# Fitting a helical minibinder to a bacterial DUF302 protein

The site on this bacterial DUF302 domain-containing protein posed a mixed chemical problem. Leucine, isoleucine, methionine and aromatic side chains lay among charged residues and polar backbone groups, so a binder had to cover greasy surface without stranding polar atoms away from water.

Target sequence: MGYTTVLDTNDIDAAVARVTEALKGEGFGVLTTIDVEATLRAKLGVEFGPYRILGACNPKLAHAALTHAPALGLLLPCNVTVRTVPGGTEISIIKPTEMFQTLDDPGLAKVAHDADVSLSRVVEALK

Starting binder, with 63 residues in three helices: SPEERFEAALRRHLEEVERAVRAGDERRAYKLYIRYLLEHAADTEEAALFFGIFMYYRQVLGN

Folding the sequences together gives this model.
């Protein structure tokens, strides 16, 4: 269902920096960063451990998608998860083609495919 | 309050997603995420919290 890799580092800030650079190489800017650990602890009292979500946006792809289907605003930007695991820091990205399938909108097929190709290159650059 | 309603929805989402993933039903877990996102998220930050819970359980329990 997505692209996943594990970076050989225990430093989540360093991992975020590497992912941010790889995203930039494919035209994605990081618009938002969510500290899931702190937020869920505060709101629900649950412990998730170190866990960040980066909201990544490629403006050309986002423009094409939102022009076709403005309702996508809640599914965009593309979410990249960064969390510590045994042995390093796990990076995961859900494929836009799988995410957009629930909208049942064939007009999104090309944009979703182009985003898939770009995000696969991001993950390959991190390996 | 709206805040209390969101936190209740977030807790229900967490519980339902965990249960679906433990049952091996990742498609149901994803559909739960989409449903909660569309019914309860007022902005992209709230939407990201529903996503984060879905991905957490999928990654922690799915491996």
């Amino acid at each position: 269902m997505g692209y996943t890799t594990v970076l050989d580092t225990n430093d989540i800030d360093a991992a975020v920096a590497r992912v941010t650079e790889a995203l930039k190489g494919e035209g994605f800017g990081v618009l938002t960063t969510i500290d899931v650990e702190a937020t869920l602890r505060a709101k629900l009292g649950v412990e998730f451990g170190p866990y960040r979500i980066l909201g990544a946006c490629n403006p050309k792809l986002a423009h094409a998608a939102l022009t076709h289907a403005p309702a996508l605003g809640l599914l965009l930007p593309c979410n990249v998860t960064v969390r510590t695991v045994p042995g390093g820091t796990e990076i995961s990205i859900i494929k836009p083609t799988e995410m957009f399938q629930t909208l049942d909108d064939p007009g999104l097929a090309k944009v979703a495919h182009d985003a898939d190709v770009s995000l696969s290159r991001v993950v390959e650059a991190l390996k | 309050s709206p805040e209390e309603r969101f936190e209740a929805a977030l807790r229900r989402h967490l519980e339902e997603v965990e249960r679906a993933v433990r049952a091996g039903d990742e498609r149901r877990a994803y559909k739960l995420y989409i449903r909660y996102l569309l019914e309860h998220a007022a902005d992209t930050e709230e939407a990201a919290l529903f996503f984060g819970i879905f991905m957490y359980y999928r990654q922690v329990l799915g491996n």

Structures and outcomes alike were computed, with each effect taken from a comparison of predicted complexes rather than a measurement. Every design was made from and compared with the working design, meaning the best one up to that point. Target residues are labelled as such, and all others belong to the binder.

## Design 1: Asp43→Pro and Ala47→Leu

This pair was predicted to be severely damaging. Asp43, in the loop before helix 3, had no steady partner, and Ala47 only grazed target Leu74. The variant could not be placed reliably, so a strained loop or crowding by leucine remained guesses.

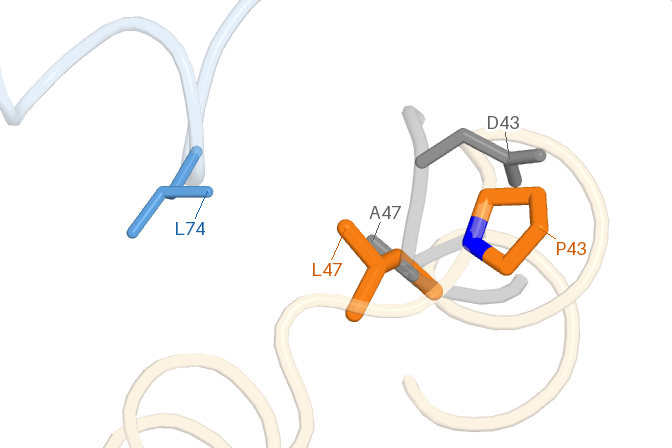
Ala47→Leu and Asp43→Pro are shown with target Leu74, with old side chains in gray, new ones in orange and target residues in blue. Only one of the repeated predictions is pictured each time, with dashes for its possible hydrogen bonds; the discussion ignores those that don't recur across predictions.

## Design 2: Phe51→Thr and Gly52→Trp

These helix 3 mutations ranked far lower and gave no dependable binding mode. Phe51 had rested on target strand residues Asn79, Thr81 and Ile94, while the Gly52 backbone hydrogen-bonded to target Tyr51. Removing one ring may have left a cavity, and adding another may have blocked the helix's approach.

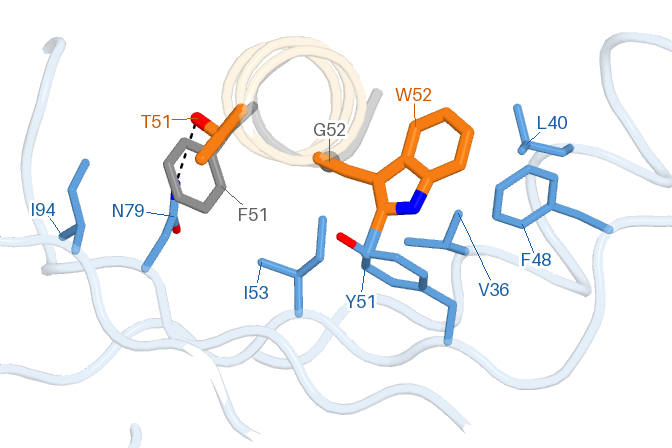
Gly52→Trp and Phe51→Thr are shown with target Phe48, Tyr51, Asn79 and Ile94.

## Design 3: Glu7→Thr and Gln59→Asn

Together these were predicted to improve binding greatly, and both entered the working design. Glu7 had formed a salt bridge with target Lys43, whereas threonine only brushed target Lys43 and Leu44. Gln59 had hydrogen-bonded to target Glu90 and Ser92; the shorter asparagine kept the bond to that glutamate and also packed against it. The contacts did not readily explain so large a gain.

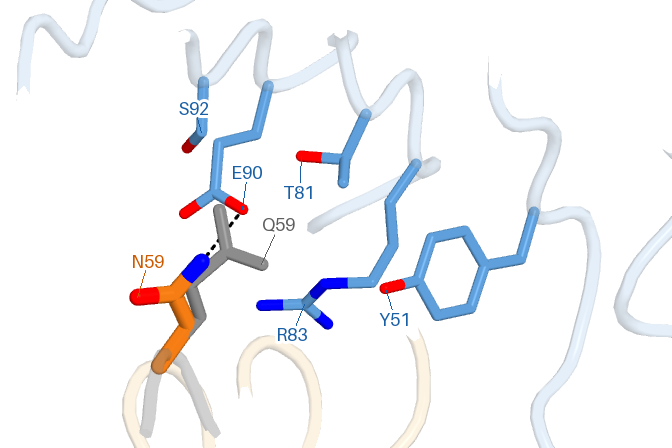
Gln59→Asn is shown with target Arg83, Glu90 and Ser92.

## Design 4: Asp43→Ser and Asn59→Gln

This combination ranked about level and was not kept. Glutamine again bonded to target Glu90 and Ser92, while position 43 and Leu37 both lost contact with target Leu74. The mutations could have been individually neutral or could have cancelled out.

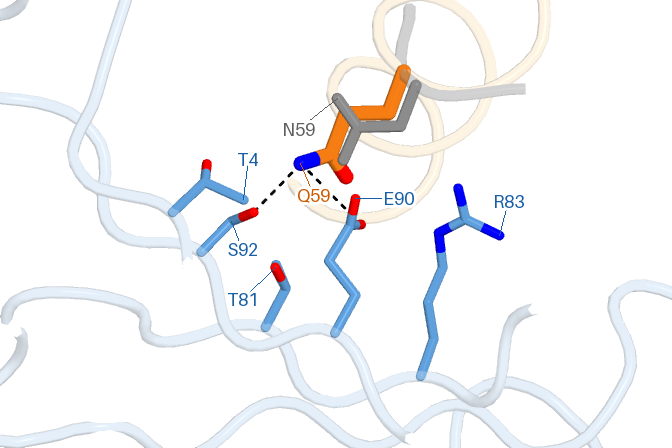
Asn59→Gln is shown with target Thr81, Glu90 and Ser92.

## Design 5: Glu45→Asp and Tyr56→Ile

The pair was expected to hurt badly, and no trustworthy complex emerged. Glu45 had leaned on target Ile34, and Tyr56 on target Phe48 and Tyr51. Aspartate has less reach and isoleucine lacks an aromatic face, so either could have been responsible.

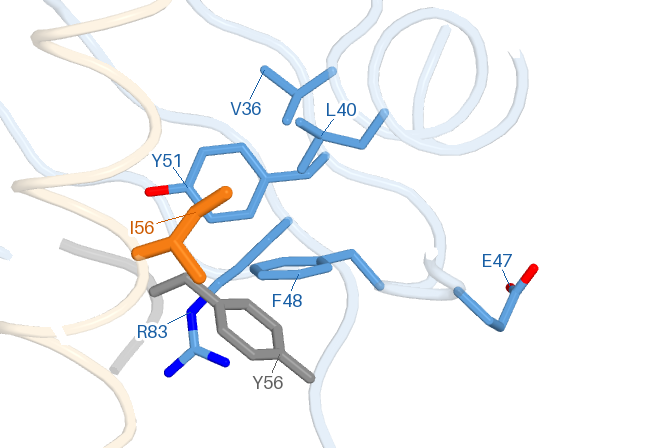
Tyr56→Ile is shown with target Phe48 and Tyr51.

## Design 6: Glu3→Ala and Met55→Val

These mutations were predicted to destabilize the complex severely, leaving its geometry uncertain. In the working design, Glu3 formed a salt bridge with target Lys43, and Met55 lay against target Thr81. Alanine removed the charge, while valine is shorter than methionine and less suited to a helix. Their effects could not be separated.

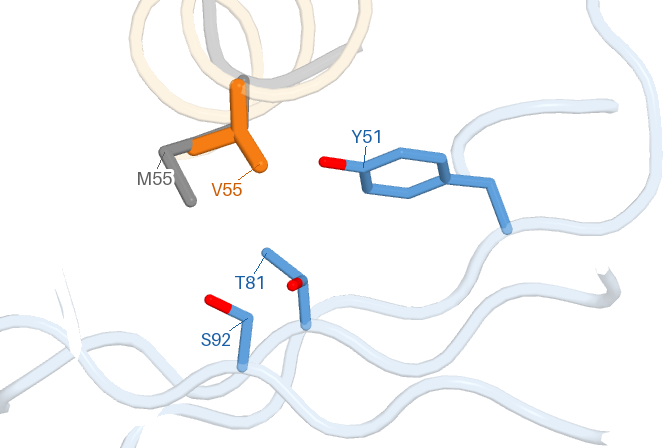
Met55→Val is shown with target Tyr51, Thr81 and Ser92.

## Design 7: Gly52→Pro

This mutation alone ranked far lower, with no reliable placement. Glycine's backbone had hydrogen-bonded to target Tyr51. Proline adds bulk and lacks the amide hydrogen needed within a helix, so it probably disrupted both helix 3 and that close approach.

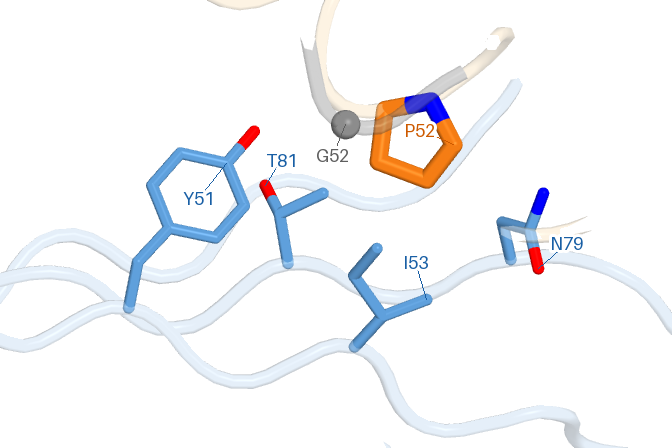
Gly52→Pro is shown with target Tyr51, Ile53, Asn79 and Thr81.

## Design 8: Asp43→Ser

On its own, serine was predicted to be advantageous, and it was carried forward. Both residues merely skimmed target Leu74, so the contacts offered no explanation. Design 4 differed from this one only in having Gln59, which suggested that asparagine was the better residue there.

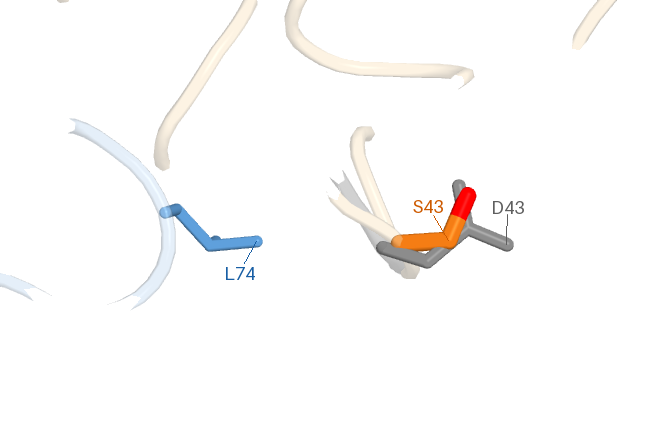
Asp43→Ser is shown with target Leu74.

## Design 9: Leu10→Met and Gly52→Tyr

This pair was predicted to impair binding drastically, and the binder found no convincing position. Leu10 had nestled against target Leu40 and Leu44, and methionine may have fitted less well. The likelier cause was a ring at position 52, where the backbone met target Tyr51, since designs with tryptophan or proline there had fared similarly.

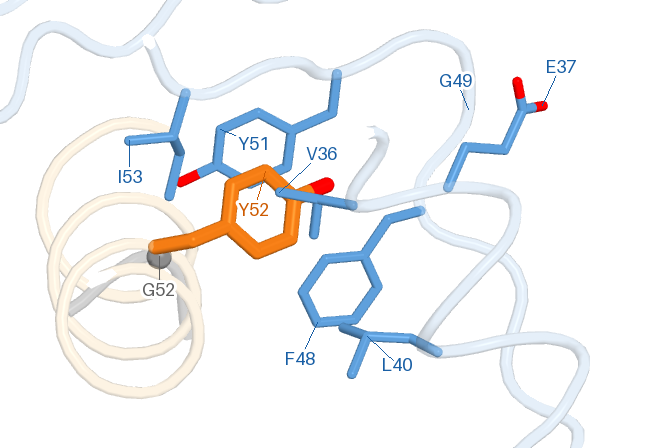
Gly52→Tyr, laid onto the earlier design's pose, is shown with target Val36, Leu40, Phe48 and Tyr51.

## Design 10: Ala41→Val and Glu45→His

The variant ranked far lower and could not be positioned with confidence. Loop residue Ala41 had lightly touched target Leu74, and Glu45 had packed against target Ile34. As in design 5, losing glutamate may have mattered, but a second mutation again obscured the cause.

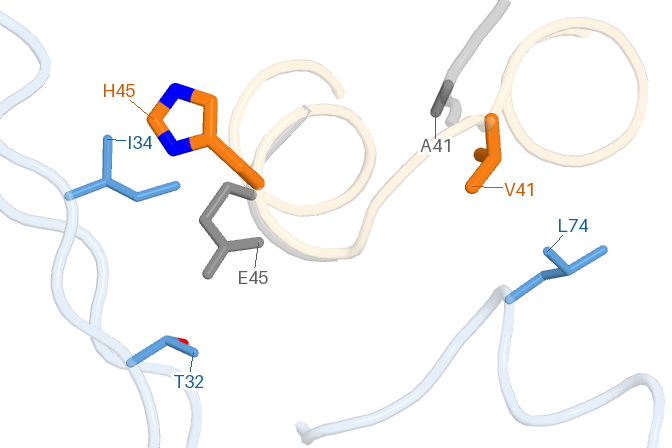
Glu45→His and Ala41→Val are shown with target Thr32, Ile34 and Leu74.

## Design 11: Tyr33→Thr and Met55→Ile

These were predicted to be tolerated without benefit, so the working design stood. Threonine gave up a faint contact with target Leu75, and isoleucine kept target Thr81 while exchanging target Ser92 for Ile94. Nearby, Phe51 traded target Asn79 and Thr81 for Leu75, and Phe54 gained target Ile94, while Leu10 lost target Leu40. The hydrophobic face apparently repacked at little net cost.

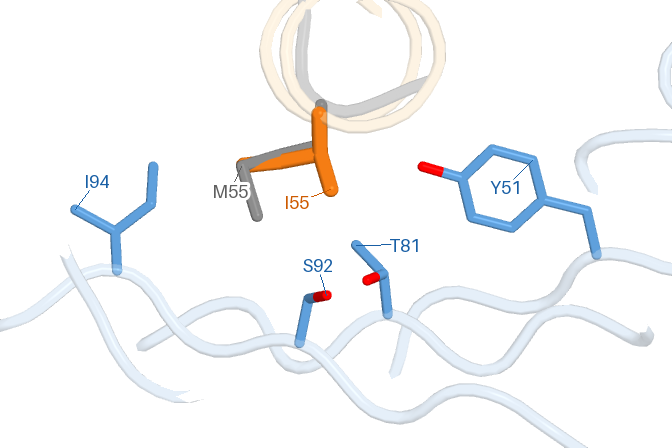
Met55→Ile is shown with target Thr81, Ser92 and Ile94.

## Design 12: Tyr30→Leu and Val60→Thr

This pair was expected to help, and both were kept. On helix 2, Leu30 retained tyrosine's contacts with target Ile94 and Thr102, but lost target Met1 and a hydrogen bond to the target Met99 backbone. Thr60, similar in shape to valine, turned a glancing contact with target Arg83 into a hydrogen bond.

Elsewhere, Ile34 reached target Thr102 and Phe54 reached target Ile94, while Tyr56 left target Arg83. Closer packing of helix 2, the new polar bond or both could have supplied the gain.

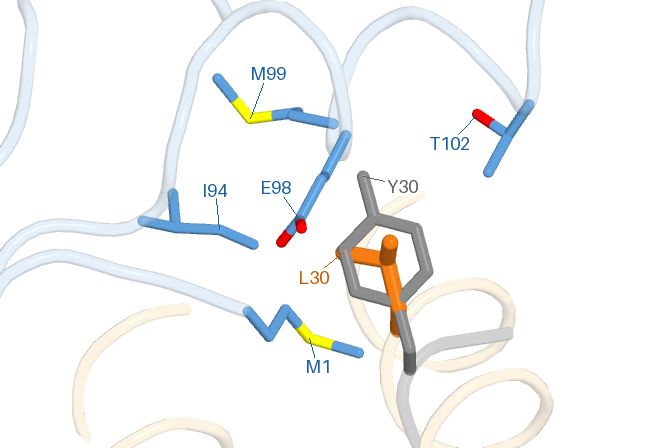
Tyr30→Leu is shown with target Met1, Ile94, Met99 and Thr102.

## Design 13: Leu37→Ala and Phe51→Tyr

The combination was predicted to stabilize the complex and became the working design. Binder Tyr51 preserved the ring's packing against target Asn79, Thr81 and Ile94 and added hydrogen bonds to the backbones of target Asn79 and Ile94. Its hydroxyl plausibly satisfied polar groups that phenylalanine could only cover.

Ala37 loosened the contact with target Leu75, yet Leu30, Lys31 and Ile34 gained contacts with target Glu98, Thr102 and Leu103, respectively. The smaller residue may have let helix 2 settle, so neither mutation earned sole credit.

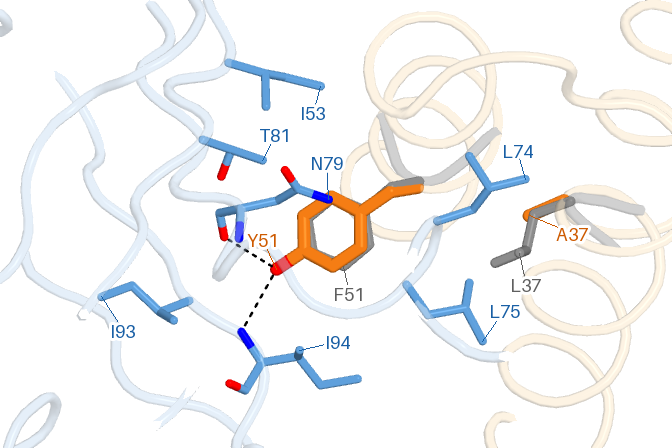
Phe51→Tyr and Leu37→Ala are shown with target Leu75, Asn79, Thr81 and Ile94.

## Design 14: Lys31→His and Tyr56→Trp

Predicted binding was essentially unchanged, and neither mutation was adopted. Histidine still met target Thr102. Tryptophan maintained the packing against target Phe48 and Tyr51 and added a hydrogen bond to the target Phe48 backbone. Set beside design 5, this hinted that an aromatic face mattered more at position 56 than the particular ring.

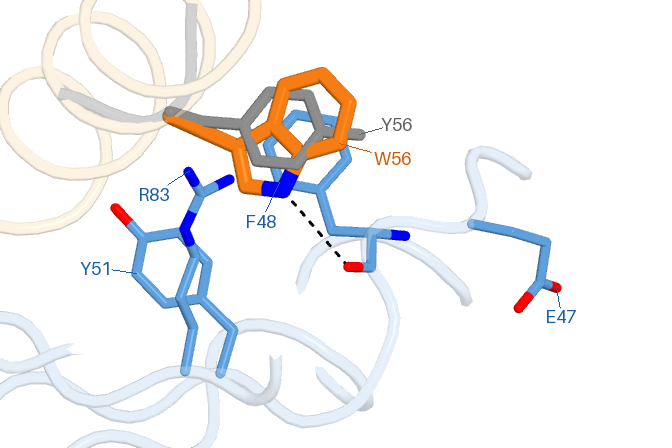
Tyr56→Trp is shown with target Glu47, Phe48, Tyr51 and Arg83.

## Design 15: Tyr33→Phe and Tyr57→Ala

This design ranked lower. Phe33 kept the contact with target Leu75 and added target Met99, but Ala57 could not reach target Phe48 as tyrosine had. Leu14 also lost target Val46 and Phe48, and Leu30 lost target Glu98. Uncovering the target's Phe48 loop seemed the likelier cause.

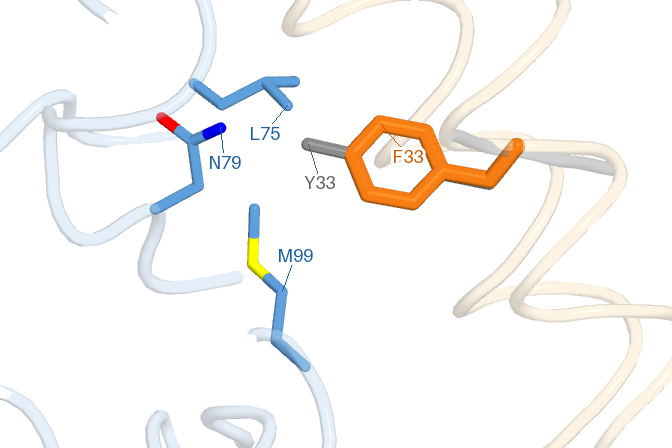
Tyr33→Phe is shown with target Leu75, Asn79 and Met99.

## Design 16: Arg11→Val and Ile53→Leu

These mutations were predicted to be highly damaging. Valine scarcely reached target Leu44, where arginine had packed, and Leu53 held target Phe48 but lost target Leu40. Thr7 and Leu14 lost their packing too, suggesting that helix 1 had shifted. New contacts, including a salt bridge from Arg27 to target Glu98, did not compensate.

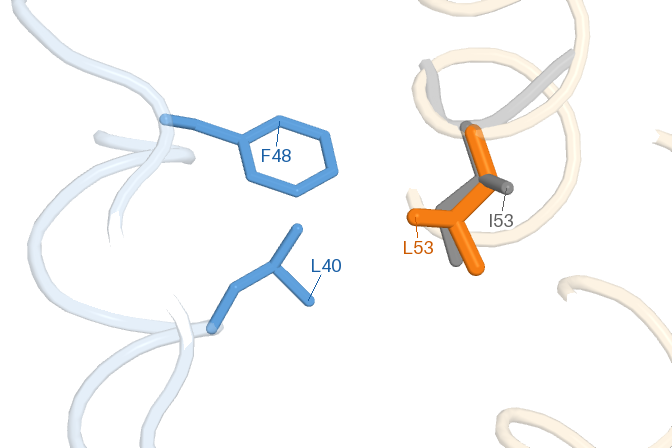
Ile53→Leu is shown with target Leu40 and Phe48.

## Design 17: Phe6→Val and Arg11→Pro

The pair was expected to hurt substantially. Val6 lost the ring's contact with target Lys43, although Thr7 and Leu10 made new contacts with that lysine. Pro11 still met target Leu44, but Leu14 again left target Val46 and Phe48, and Leu30 left target Glu98. Proline may have distorted helix 1, though the missing ring could also have contributed.

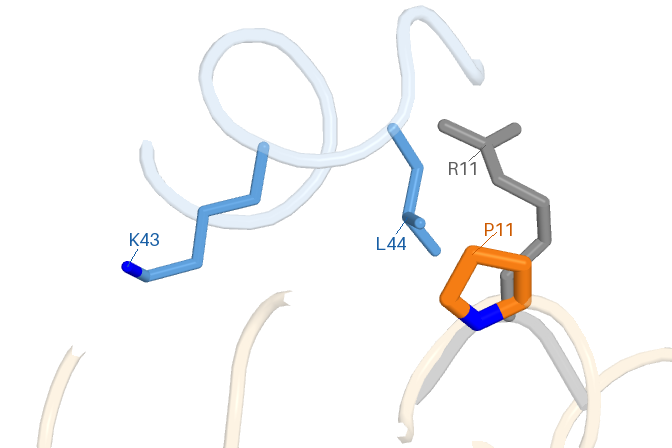
Arg11→Pro is shown with target Lys43 and Leu44.

## The resulting binder and what the target favored

Design 13 was the best overall and ranked far higher than the start. It carried Glu7→Thr, Tyr30→Leu, Leu37→Ala, Asp43→Ser, Phe51→Tyr, Gln59→Asn and Val60→Thr.

Final sequence: SPEERFTAALRRHLEEVERAVRAGDERRALKLYIRYALEHAASTEEAALFYGIFMYYRNTLGN

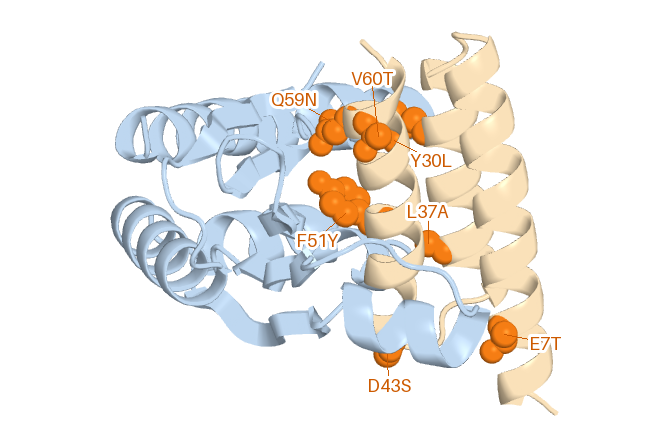
The whole final complex is shown with the target in pale blue, the binder in pale orange and side chains that differ from the start as orange spheres.

The predictions favored an interface centered on helix 3. Gly52 allowed a close approach, and binder Tyr51 combined ring packing with hydrogen bonds to the target backbone. Position 55 accommodated methionine or isoleucine against the target's strands, while the small polar Asn59 and Thr60 suited target Glu90, Ser92 and Arg83.

Around target Phe48, the predictions favored hydrophobic cover from Leu14, Ile53, Tyr57 and an aromatic residue at 56. Phe6, Leu10 and Arg11 extended that cover over target Lys43 and Leu44. On helix 2, aliphatic Leu30 and Ile34 suited the patch around target Ile94, Thr102 and Leu103, and in the following loop serine was preferred to aspartate at 43.

The clearest things to avoid were replacing Gly52, introducing proline at the positions tried and stripping packing from target Phe48. Designs that replaced Glu45 or Arg11, or carried Val55, also ranked far lower, although paired mutations left those individual preferences less certain.